Engineer: The target is a DUF4258 domain-containing protein from Chloroflexota: MSANLVITDHARQRMARRNVSKQQLSFILEHGEETHCAGARLVHLRRKDIPEPLRRVDKFARLEGVTVVLSSDSPTVMTVWRNRRHGLRRIRDKPRYSC

The starting nanobody, numbered sequentially along its chain, is: QVKLQESGGGLVQPGGSLRLSCASSVPISIFKRLGWYRQAPGKQRELVAGIILRVIIRYADSVKGRFTISRDDAKNTVFLQMNSLTTEDTAVYYCNAHQKGRGGTSDYWGQGTQVTVSS

This is the structural model for those sequences.
Amino acid sequence: MSANLVITDHARQRMARRNVSKQQLSFILEHGEETHCAGARLVHLRRKDIPEPLRRVDKFARLEGVTVVLSSDSPTVMTVWRNRRHGLRRIRDKPRYSC
Amino acid sequence: QVKLQESGGGLVQPGGSLRLSCASSVPISIFKRLGWYRQAPGKQRELVAGIILRVIIRYADSVKGRFTISRDDAKNTVFLQMNSLTTEDTAVYYCNAHQKGRGGTSDYWGQGTQVTVSS
């Protein structure tokens, strides 16, 4: 478990709505692809970021497309959201930190 | 060619302290994950302490409160301060770094440094 991770109340509410546990949050942070934007760091989990054995495990497979937003210089989780991938909705709800 | 070199291991009495260092041939800021693993004879390699995304720190439950991981980016070095050592801490300690880049992912390991806690 992360010794110094801070999860804001907003992020905690978003995690609950999306059924993302602290363990799953840690998994995304460990494996996801980082992108830097002004004021924030985005960690996005793609299918290829999930280790092969775990892609068949629903607990981890379902995390594909989840993005965690971290503060730029601290271990603070600001929010969590899911990118959309289908048709007209593909990436239209891109993170507000578009980079 | 990323190279990681551990140092600071040795023989110490129970209750003693050691400080491990891991020097990197490249800036450590490029690594998504940095950490220390250990492997005792007949056991699987286990995470001891790690830093991910430069700021998020993890410890194994067995070392929490006794060990401290830290980094010095100017010296390209990661440290593990080990206090209140017991015989259960006897193992080879390995430095690990994980880089994620455009061309894929790479894991790098040092050769290990022996820590022996014995009376």
């Amino acid at each position: 478990m992360s010794a110094n991770l801070v999860i804001t109340d907003h992020a905690r509410q978003r995690m609950a709505r999306r059924n993302v546990s602290k363990q799953q949050l840690s998994f995304i942070l460990e494996h996801g692809e980082e992108t830097h934007c002004a004021g924030a760091r985005l960690v996005h989990l793609r299918r290829k970021d999930i280790p092969e054995p775990l892609r068949r495990v629903d607990k981890f497979a379902r995390l594909e497309g989840v993005t965690v937003v971290l503060s730029s210089d601290s271990p603070t989780v600001m929010t969590v959201w899911r990118n959309r991938r289908h048709g007209l909705r593909r990436i239209r709800d891109k993170p507000r930190y578009s980079c | 060619q990323v190279k990681l070199q551990e140092s600071g291991g040795g023989l110490v009495q129970p209750g003693g302290s050691l400080r491990l260092s891991c020097a990197s041939s490249v800036p450590i800021s490029i690594f998504k994950r940095l950490g220390w693993y250990r492997q005792a004879p007949g056991k699987q390699r286990e995470l001891v302490a790690g830093i991910i995304l430069r700021v998020i720190i993890r410890y194994a439950d067995s070392v929490k409160g006794r060990f401290t991981i830290s980094r010095d980016d100017a010296k390209n070095t990661v440290f593990l301060q080990m206090n209140s050592l017991t015989t259960e801490d006897t193992a080879v300690y390995y430095c690990n770094a994980h880089q994620k880049g455009r061309g894929g992912t790479s894991d790098y390991w040092g050769q290990g440094t022996q820590v022996t806690v014995s009376s």

Analyst: All structures and outcomes here are a model's predictions, plausible but not confirmed by measurement.

Engineer: The first round puts leucine in place of Ile52 and glutamine in place of Leu53, in the nanobody's CDR2. What happens?

Analyst: Predicted binding is greatly reduced. Both original residues lie against target Leu29, and Leu53 also reaches target Glu34 and Val43. The mutant cannot be placed reliably; perhaps polar glutamine suits this largely hydrophobic patch poorly.

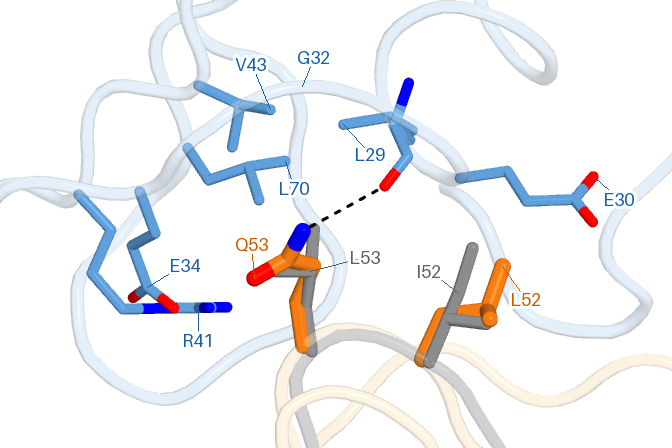
Leucine at 52 and glutamine at 53 near target Leu29 and Val43, with old side chains gray, new ones orange and target residues blue. In every panel, a dashed line is a polar contact in that particular model; the text follows the consensus of the predictions, so the two can differ.

Engineer: What about alanine in place of Ile52, serine in place of Arg54 and leucine in place of Ile56?

Analyst: Predicted binding is reduced. Ala52 no longer reaches target Leu29, and Leu56 keeps target Pro75 but loses Leu5, Leu29 and Leu70. Binder Arg58 also loses its salt bridge to target Glu30. Thinner hydrophobic packing probably contributes.

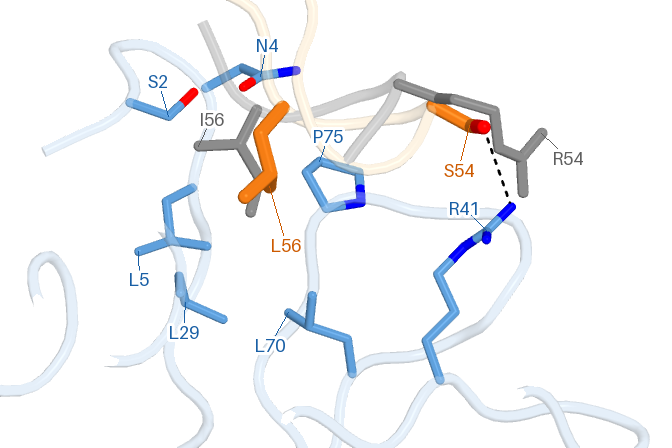
Serine at 54 and leucine at 56, with target Leu5, Arg41 and Pro75.

Engineer: And tyrosine in place of Leu53, glutamine in place of Ile57 and, in CDR3, asparagine in place of Lys100?

Analyst: Predicted binding is sharply reduced, with no dependable model of the complex. Neutral asparagine cannot reproduce Lys100's salt bridge to target Asp49, though any of the three mutations could be responsible.

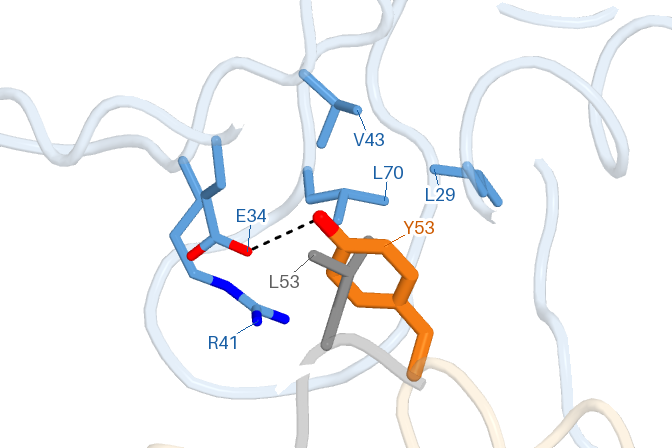
Tyrosine at 53, with target Leu29, Glu34 and Val43.

Engineer: How about serine in place of Arg33 in CDR1, isoleucine in place of Leu53 and tyrosine in place of Arg54?

Analyst: Again predicted binding is greatly reduced. Arg33 originally rests against target Glu30 and hydrogen-bonds to its backbone. Serine may be too short for that, but the mutant's placement is too uncertain to tell.

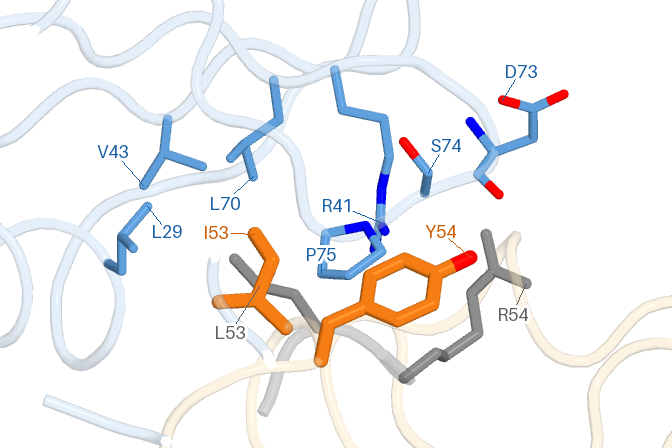
Isoleucine at 53 and tyrosine at 54, with target Leu29, Arg41 and Val43.

Engineer: What follows from tyrosine in place of Ile56 and phenylalanine in place of Tyr59?

Analyst: Predicted binding is reduced. Tyr56 gains a hydrogen bond to target Ser26 but gives up target Leu70 and Pro75. Phe59 makes a backbone hydrogen bond with target Ser2, while binder Ile57 loses its own with target Ala3. The new contacts apparently fail to repay the losses.

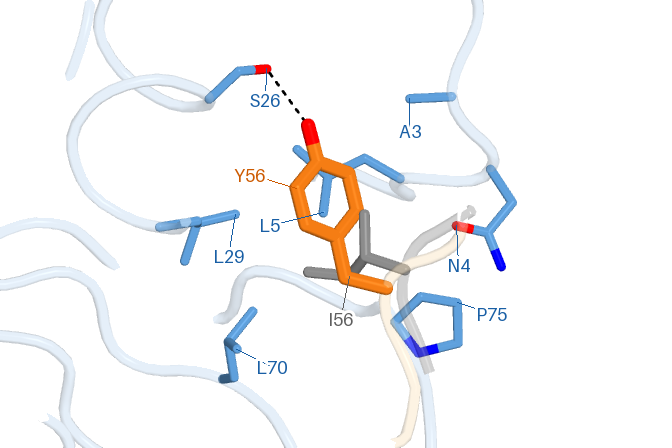
Tyrosine at 56, with target Leu5, Ser26 and Leu29.

Engineer: Next is tryptophan in place of Leu53, asparagine in place of Val55 and serine in place of Arg58.

Analyst: Predicted binding is essentially unchanged, so the starting sequence remains the working design. Trp53 spreads further, onto target Glu33 and Leu70, and Asn55 adds hydrogen bonds to target Arg41 and the Asp73 backbone. Ser58, however, forfeits the salt bridge to target Glu30. Gains and losses may cancel.

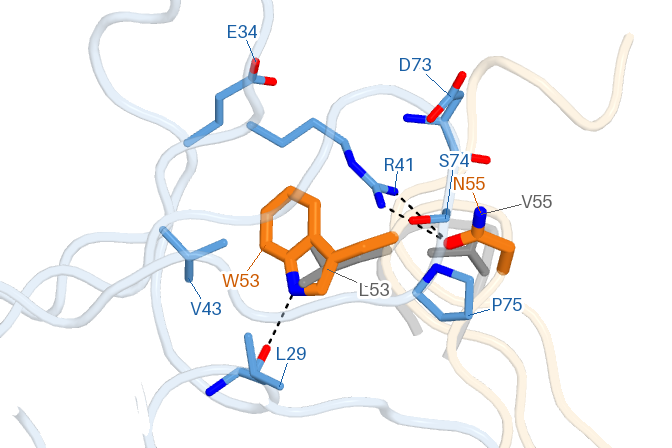
Tryptophan at 53 and asparagine at 55, with target Leu29, Arg41 and Asp73.

Engineer: What of leucine in place of Ile52, isoleucine in place of Val55 and arginine in place of Gly101?

Analyst: Predicted binding is improved, and all three enter the working design. Leu52 meets target Glu30 as well as Leu29, Ile55 keeps valine's contacts with target Asn4, Ser74 and Pro75, and Arg101 has no stable partner. A snugger hydrophobic fit is possible, but the contacts explain little. Leucine's acceptance here points toward glutamine as the first round's problem.

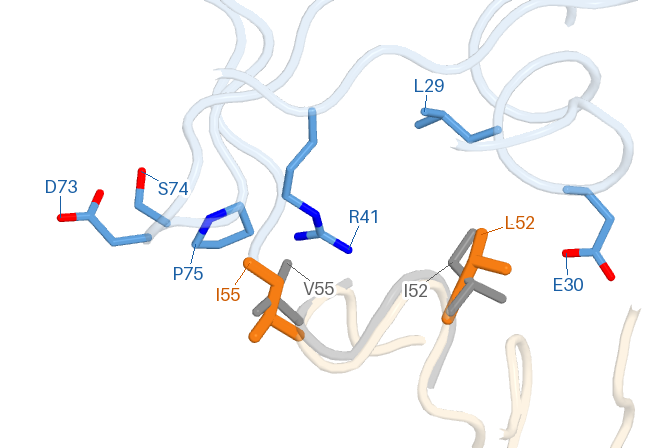
Leucine at 52 and isoleucine at 55, with target Leu29, Glu30 and Pro75.

Engineer: Then serine in place of Ile57, aspartate in place of Arg102 and alanine in place of Ser106?

Analyst: These improve predicted binding and are carried forward. Ser57 hydrogen-bonds to target Asn4 through both backbone and side chain, while binder Tyr59 gains a backbone bond with target Ser2. Neither CDR3 position holds a steady contact, so better pairing with the target's N-terminal stretch is a plausible cause, though serine's effect is not isolated.

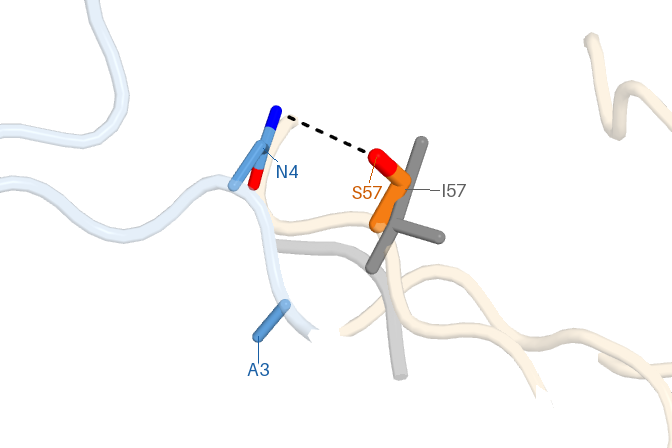
Serine at 57, with target Ala3 and Asn4.

Engineer: How do glutamine in place of Leu52 and methionine in place of Leu53 fare?

Analyst: Predicted binding is strongly reduced. Both positions stop packing against target Leu29, although Gln52 hydrogen-bonds to its backbone. Position 53's backbone bond to target Arg41 disappears, as does binder Arg58's salt bridge. Target Leu29 seems to need nonpolar cover.

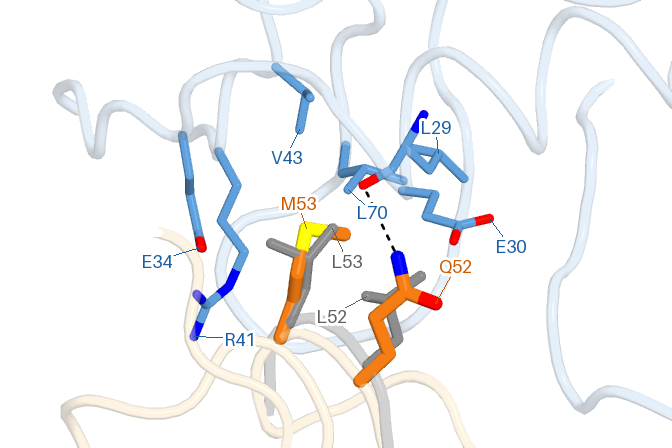
Glutamine at 52 and methionine at 53, with target Leu29, Arg41 and Val43.

Engineer: Consider glycine in place of Arg54, proline in place of Ile56 and lysine in place of Arg58.

Analyst: Predicted binding is greatly reduced, and no trustworthy complex emerges. Ile56 normally sits against target Leu5 and Pro75. Proline restricts the backbone and lacks an amide hydrogen, while glycine adds flexibility, so CDR2 may lose its shape.

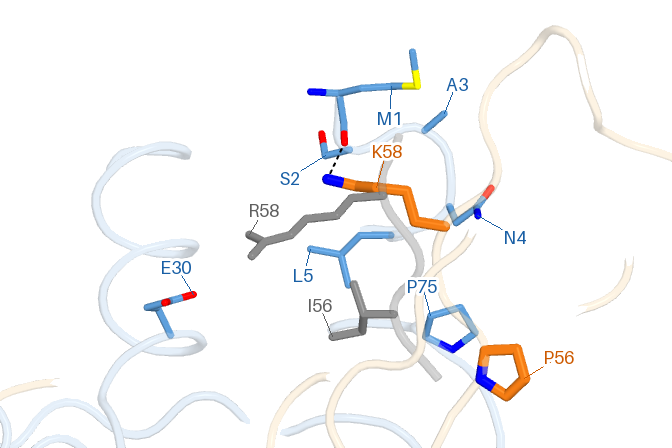
Proline at 56 and lysine at 58, with target Leu5, Glu30 and Pro75.

Engineer: And phenylalanine in place of both Leu52 and Tyr59, with isoleucine in place of Lys100?

Analyst: The result is a large reduction in predicted binding, with the docking left unresolved. Isoleucine cannot supply Lys100's salt bridge to target Asp49 or its hydrogen bond to the target His31 backbone. Crowding by Phe52 is another possibility.

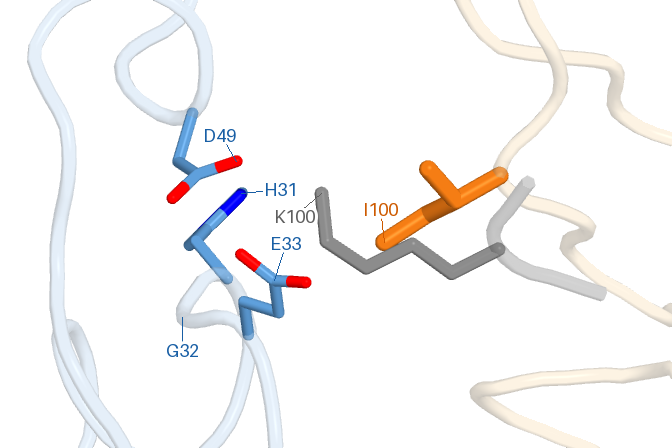
Isoleucine at 100, with target His31 and Asp49.

Engineer: What about glutamate in place of Arg54 and tyrosine in place of Lys100?

Analyst: Predicted binding is sharply reduced. Glu54 turns a like-charge encounter with target Arg41 into a salt bridge, but binder Leu53 loses its backbone bond to that arginine. Tyr100 only grazes target His31 and abandons target Asp49. Losing the lysine probably outweighs the new charge pair.

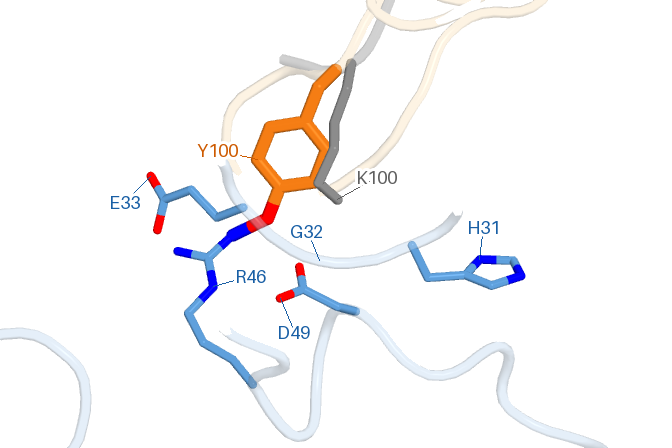
Tyrosine at 100, with target His31, Glu33 and Asp49.

Engineer: Suppose there is arginine in place of Leu53, phenylalanine in place of Arg54 and aspartate in place of Ser57.

Analyst: Predicted binding is greatly reduced. Arg53 forms a salt bridge with target Glu34 and bonds to the backbone of target Leu29 and Gly32, which binder Lys32 releases. The arginine may simply displace a useful neighbor. Phe54 hardly meets target Arg41, and Asp57 loses the side-chain bond to target Asn4.

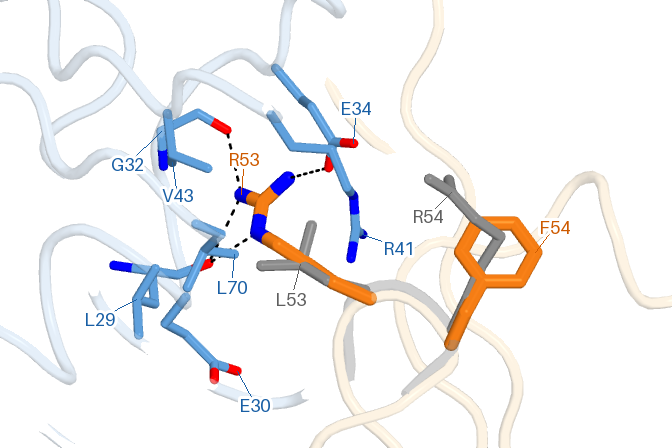
Arginine at 53 and phenylalanine at 54, with target Leu29, Gly32, Glu34 and Arg41.

Engineer: How about phenylalanine in place of Leu53 and lysine in place of Arg58?

Analyst: That pair strongly reduces predicted binding. Phe53 adds target Val43 and Leu70 to its contacts, and Lys58 preserves the salt bridge to target Glu30. Position 53's backbone bond to target Arg41 is lost, which may matter, but the contacts do not clearly explain so large a drop.

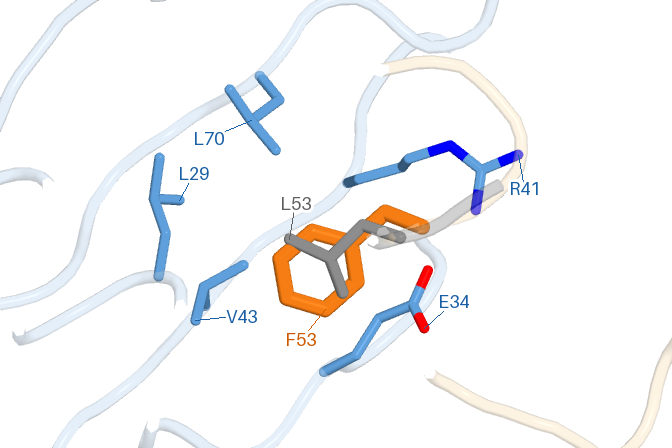
Phenylalanine at 53, with target Arg41, Val43 and Leu70.

Engineer: What comes of serine in place of Arg54 and glycine in place of His98?

Analyst: Predicted binding is improved, and both join the working design. Ser54 hydrogen-bonds to target Arg41, where arginine brings a like charge. Position 98 has no lasting contact either way, but binder Asp102 gains a salt bridge to target Arg46. Relief of repulsion and a shift in CDR3 could each help; in the second round, the accompanying losses may mask any benefit from serine.

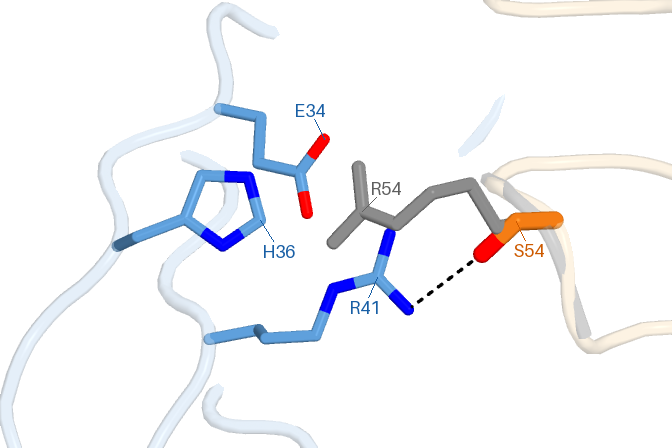
Serine at 54, with target Glu34, His36 and Arg41.

Engineer: Now glutamine in place of Ile55, valine in place of Ile56 and asparagine in place of Gly103?

Analyst: Predicted binding is greatly reduced, leaving no reliable bound arrangement. The isoleucines cover target Ser74, Pro75 and Leu5, and polar or shorter replacements may do so less well. Gly103 skims target Lys48 and Asp49, where a side chain might not fit.

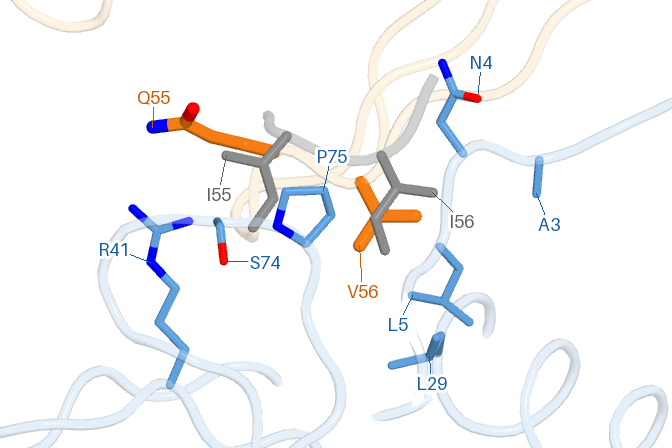
Glutamine at 55 and valine at 56, with target Leu5, Ser74 and Pro75.

Engineer: And tyrosine in place of Lys32, methionine in place of Leu53 and tryptophan in place of Asp102?

Analyst: Predicted binding is heavily reduced. Tyr32 loses lysine's hydrogen bonds to the backbone of target Leu29, Glu30 and Gly32, and Met53 leaves target Leu29. Trp102 drops the salt bridges to target Arg46 and Lys48, while binder Lys100 parts from target Asp49. Losing so much polar anchoring is a likely cause.

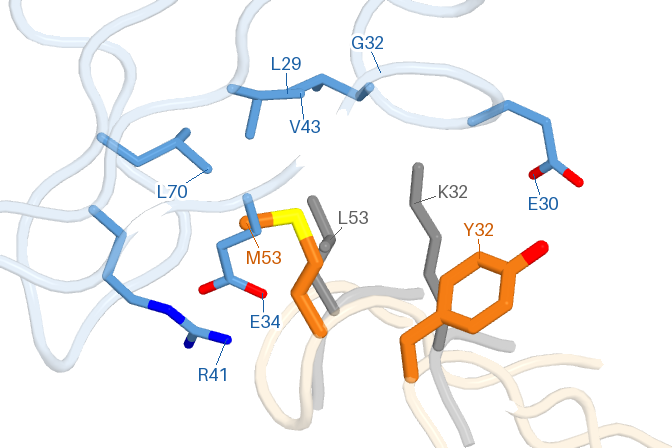
Tyrosine at 32 and methionine at 53, with target Leu29, Glu30 and Gly32.

Engineer: What about histidine in place of Ser54, phenylalanine in place of Ile55 and aspartate in place of Tyr59?

Analyst: Predicted binding is about the same, and the working design stands. His54 loses the hydrogen bond to target Arg41, perhaps offset by Phe55 extending onto target Ser72 and Asp73. Asp59 keeps the bond to target Ser2, which uses only backbone atoms.

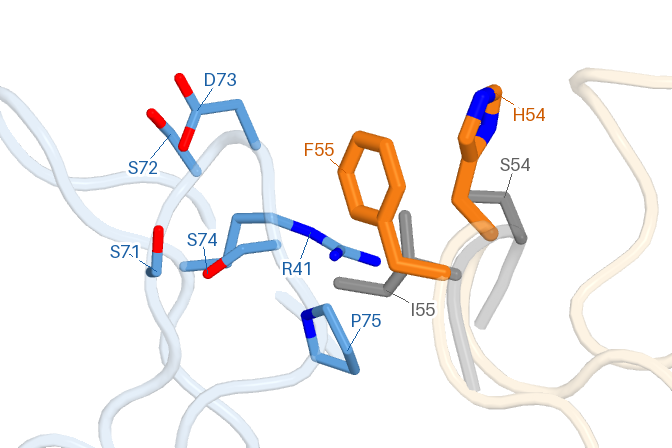
Histidine at 54 and phenylalanine at 55, with target Arg41, Ser72 and Pro75.

Engineer: Which design is best overall?

Analyst: It carries Leu52, Ser54, Ile55, Ser57, Gly98, Arg101, Asp102 and Ala106, with a confidently modelled interface and greatly improved predicted binding over the start: QVKLQESGGGLVQPGGSLRLSCASSVPISIFKRLGWYRQAPGKQRELVAGILLSIISRYADSVKGRFTISRDDAKNTVFLQMNSLTTEDTAVYYCNAGQKRDGGTADYWGQGTQVTVSS

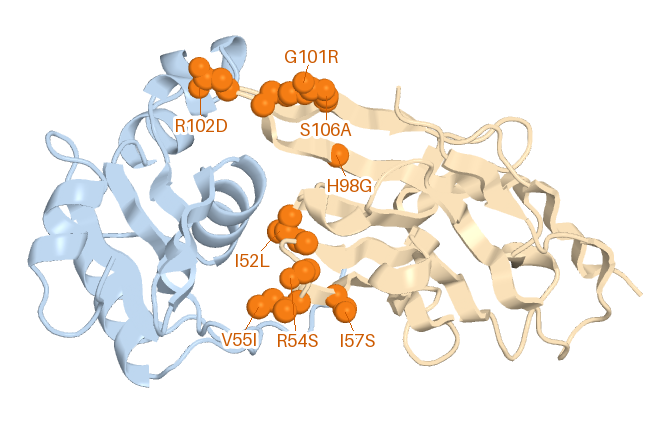
The final complex, with the target pale blue, the binder pale orange and side chains that differ from the start as orange spheres.

Engineer: What does this target want from a binder?

Analyst: The predictions favor an aliphatic CDR2: leucines at 52 and 53 over target Leu29, and isoleucines at 55 and 56 against target Pro75 and Leu5. Small polar residues suit 54 and 57, facing target Arg41 and Asn4, while the backbone at 57 and 59 pairs with the target's N-terminal stretch.

Around that core, they favor binder Lys32 bonding to the target backbone near Glu30, and binder Arg33 and Arg58 pairing with that glutamate. In CDR3, Lys100 complements target Asp49, and Asp102 complements target Arg46 and Lys48.

They disfavor replacing binder Lys32, Ile56 or Lys100, uncovering target Leu29, and probably placing positive charge beside target Arg41. Among designs replacing binder Leu53, only the one with tryptophan holds level. Since the mutations always come in groups, these preferences remain inferences, but new contacts repeatedly fail to improve predicted binding when established anchors are lost.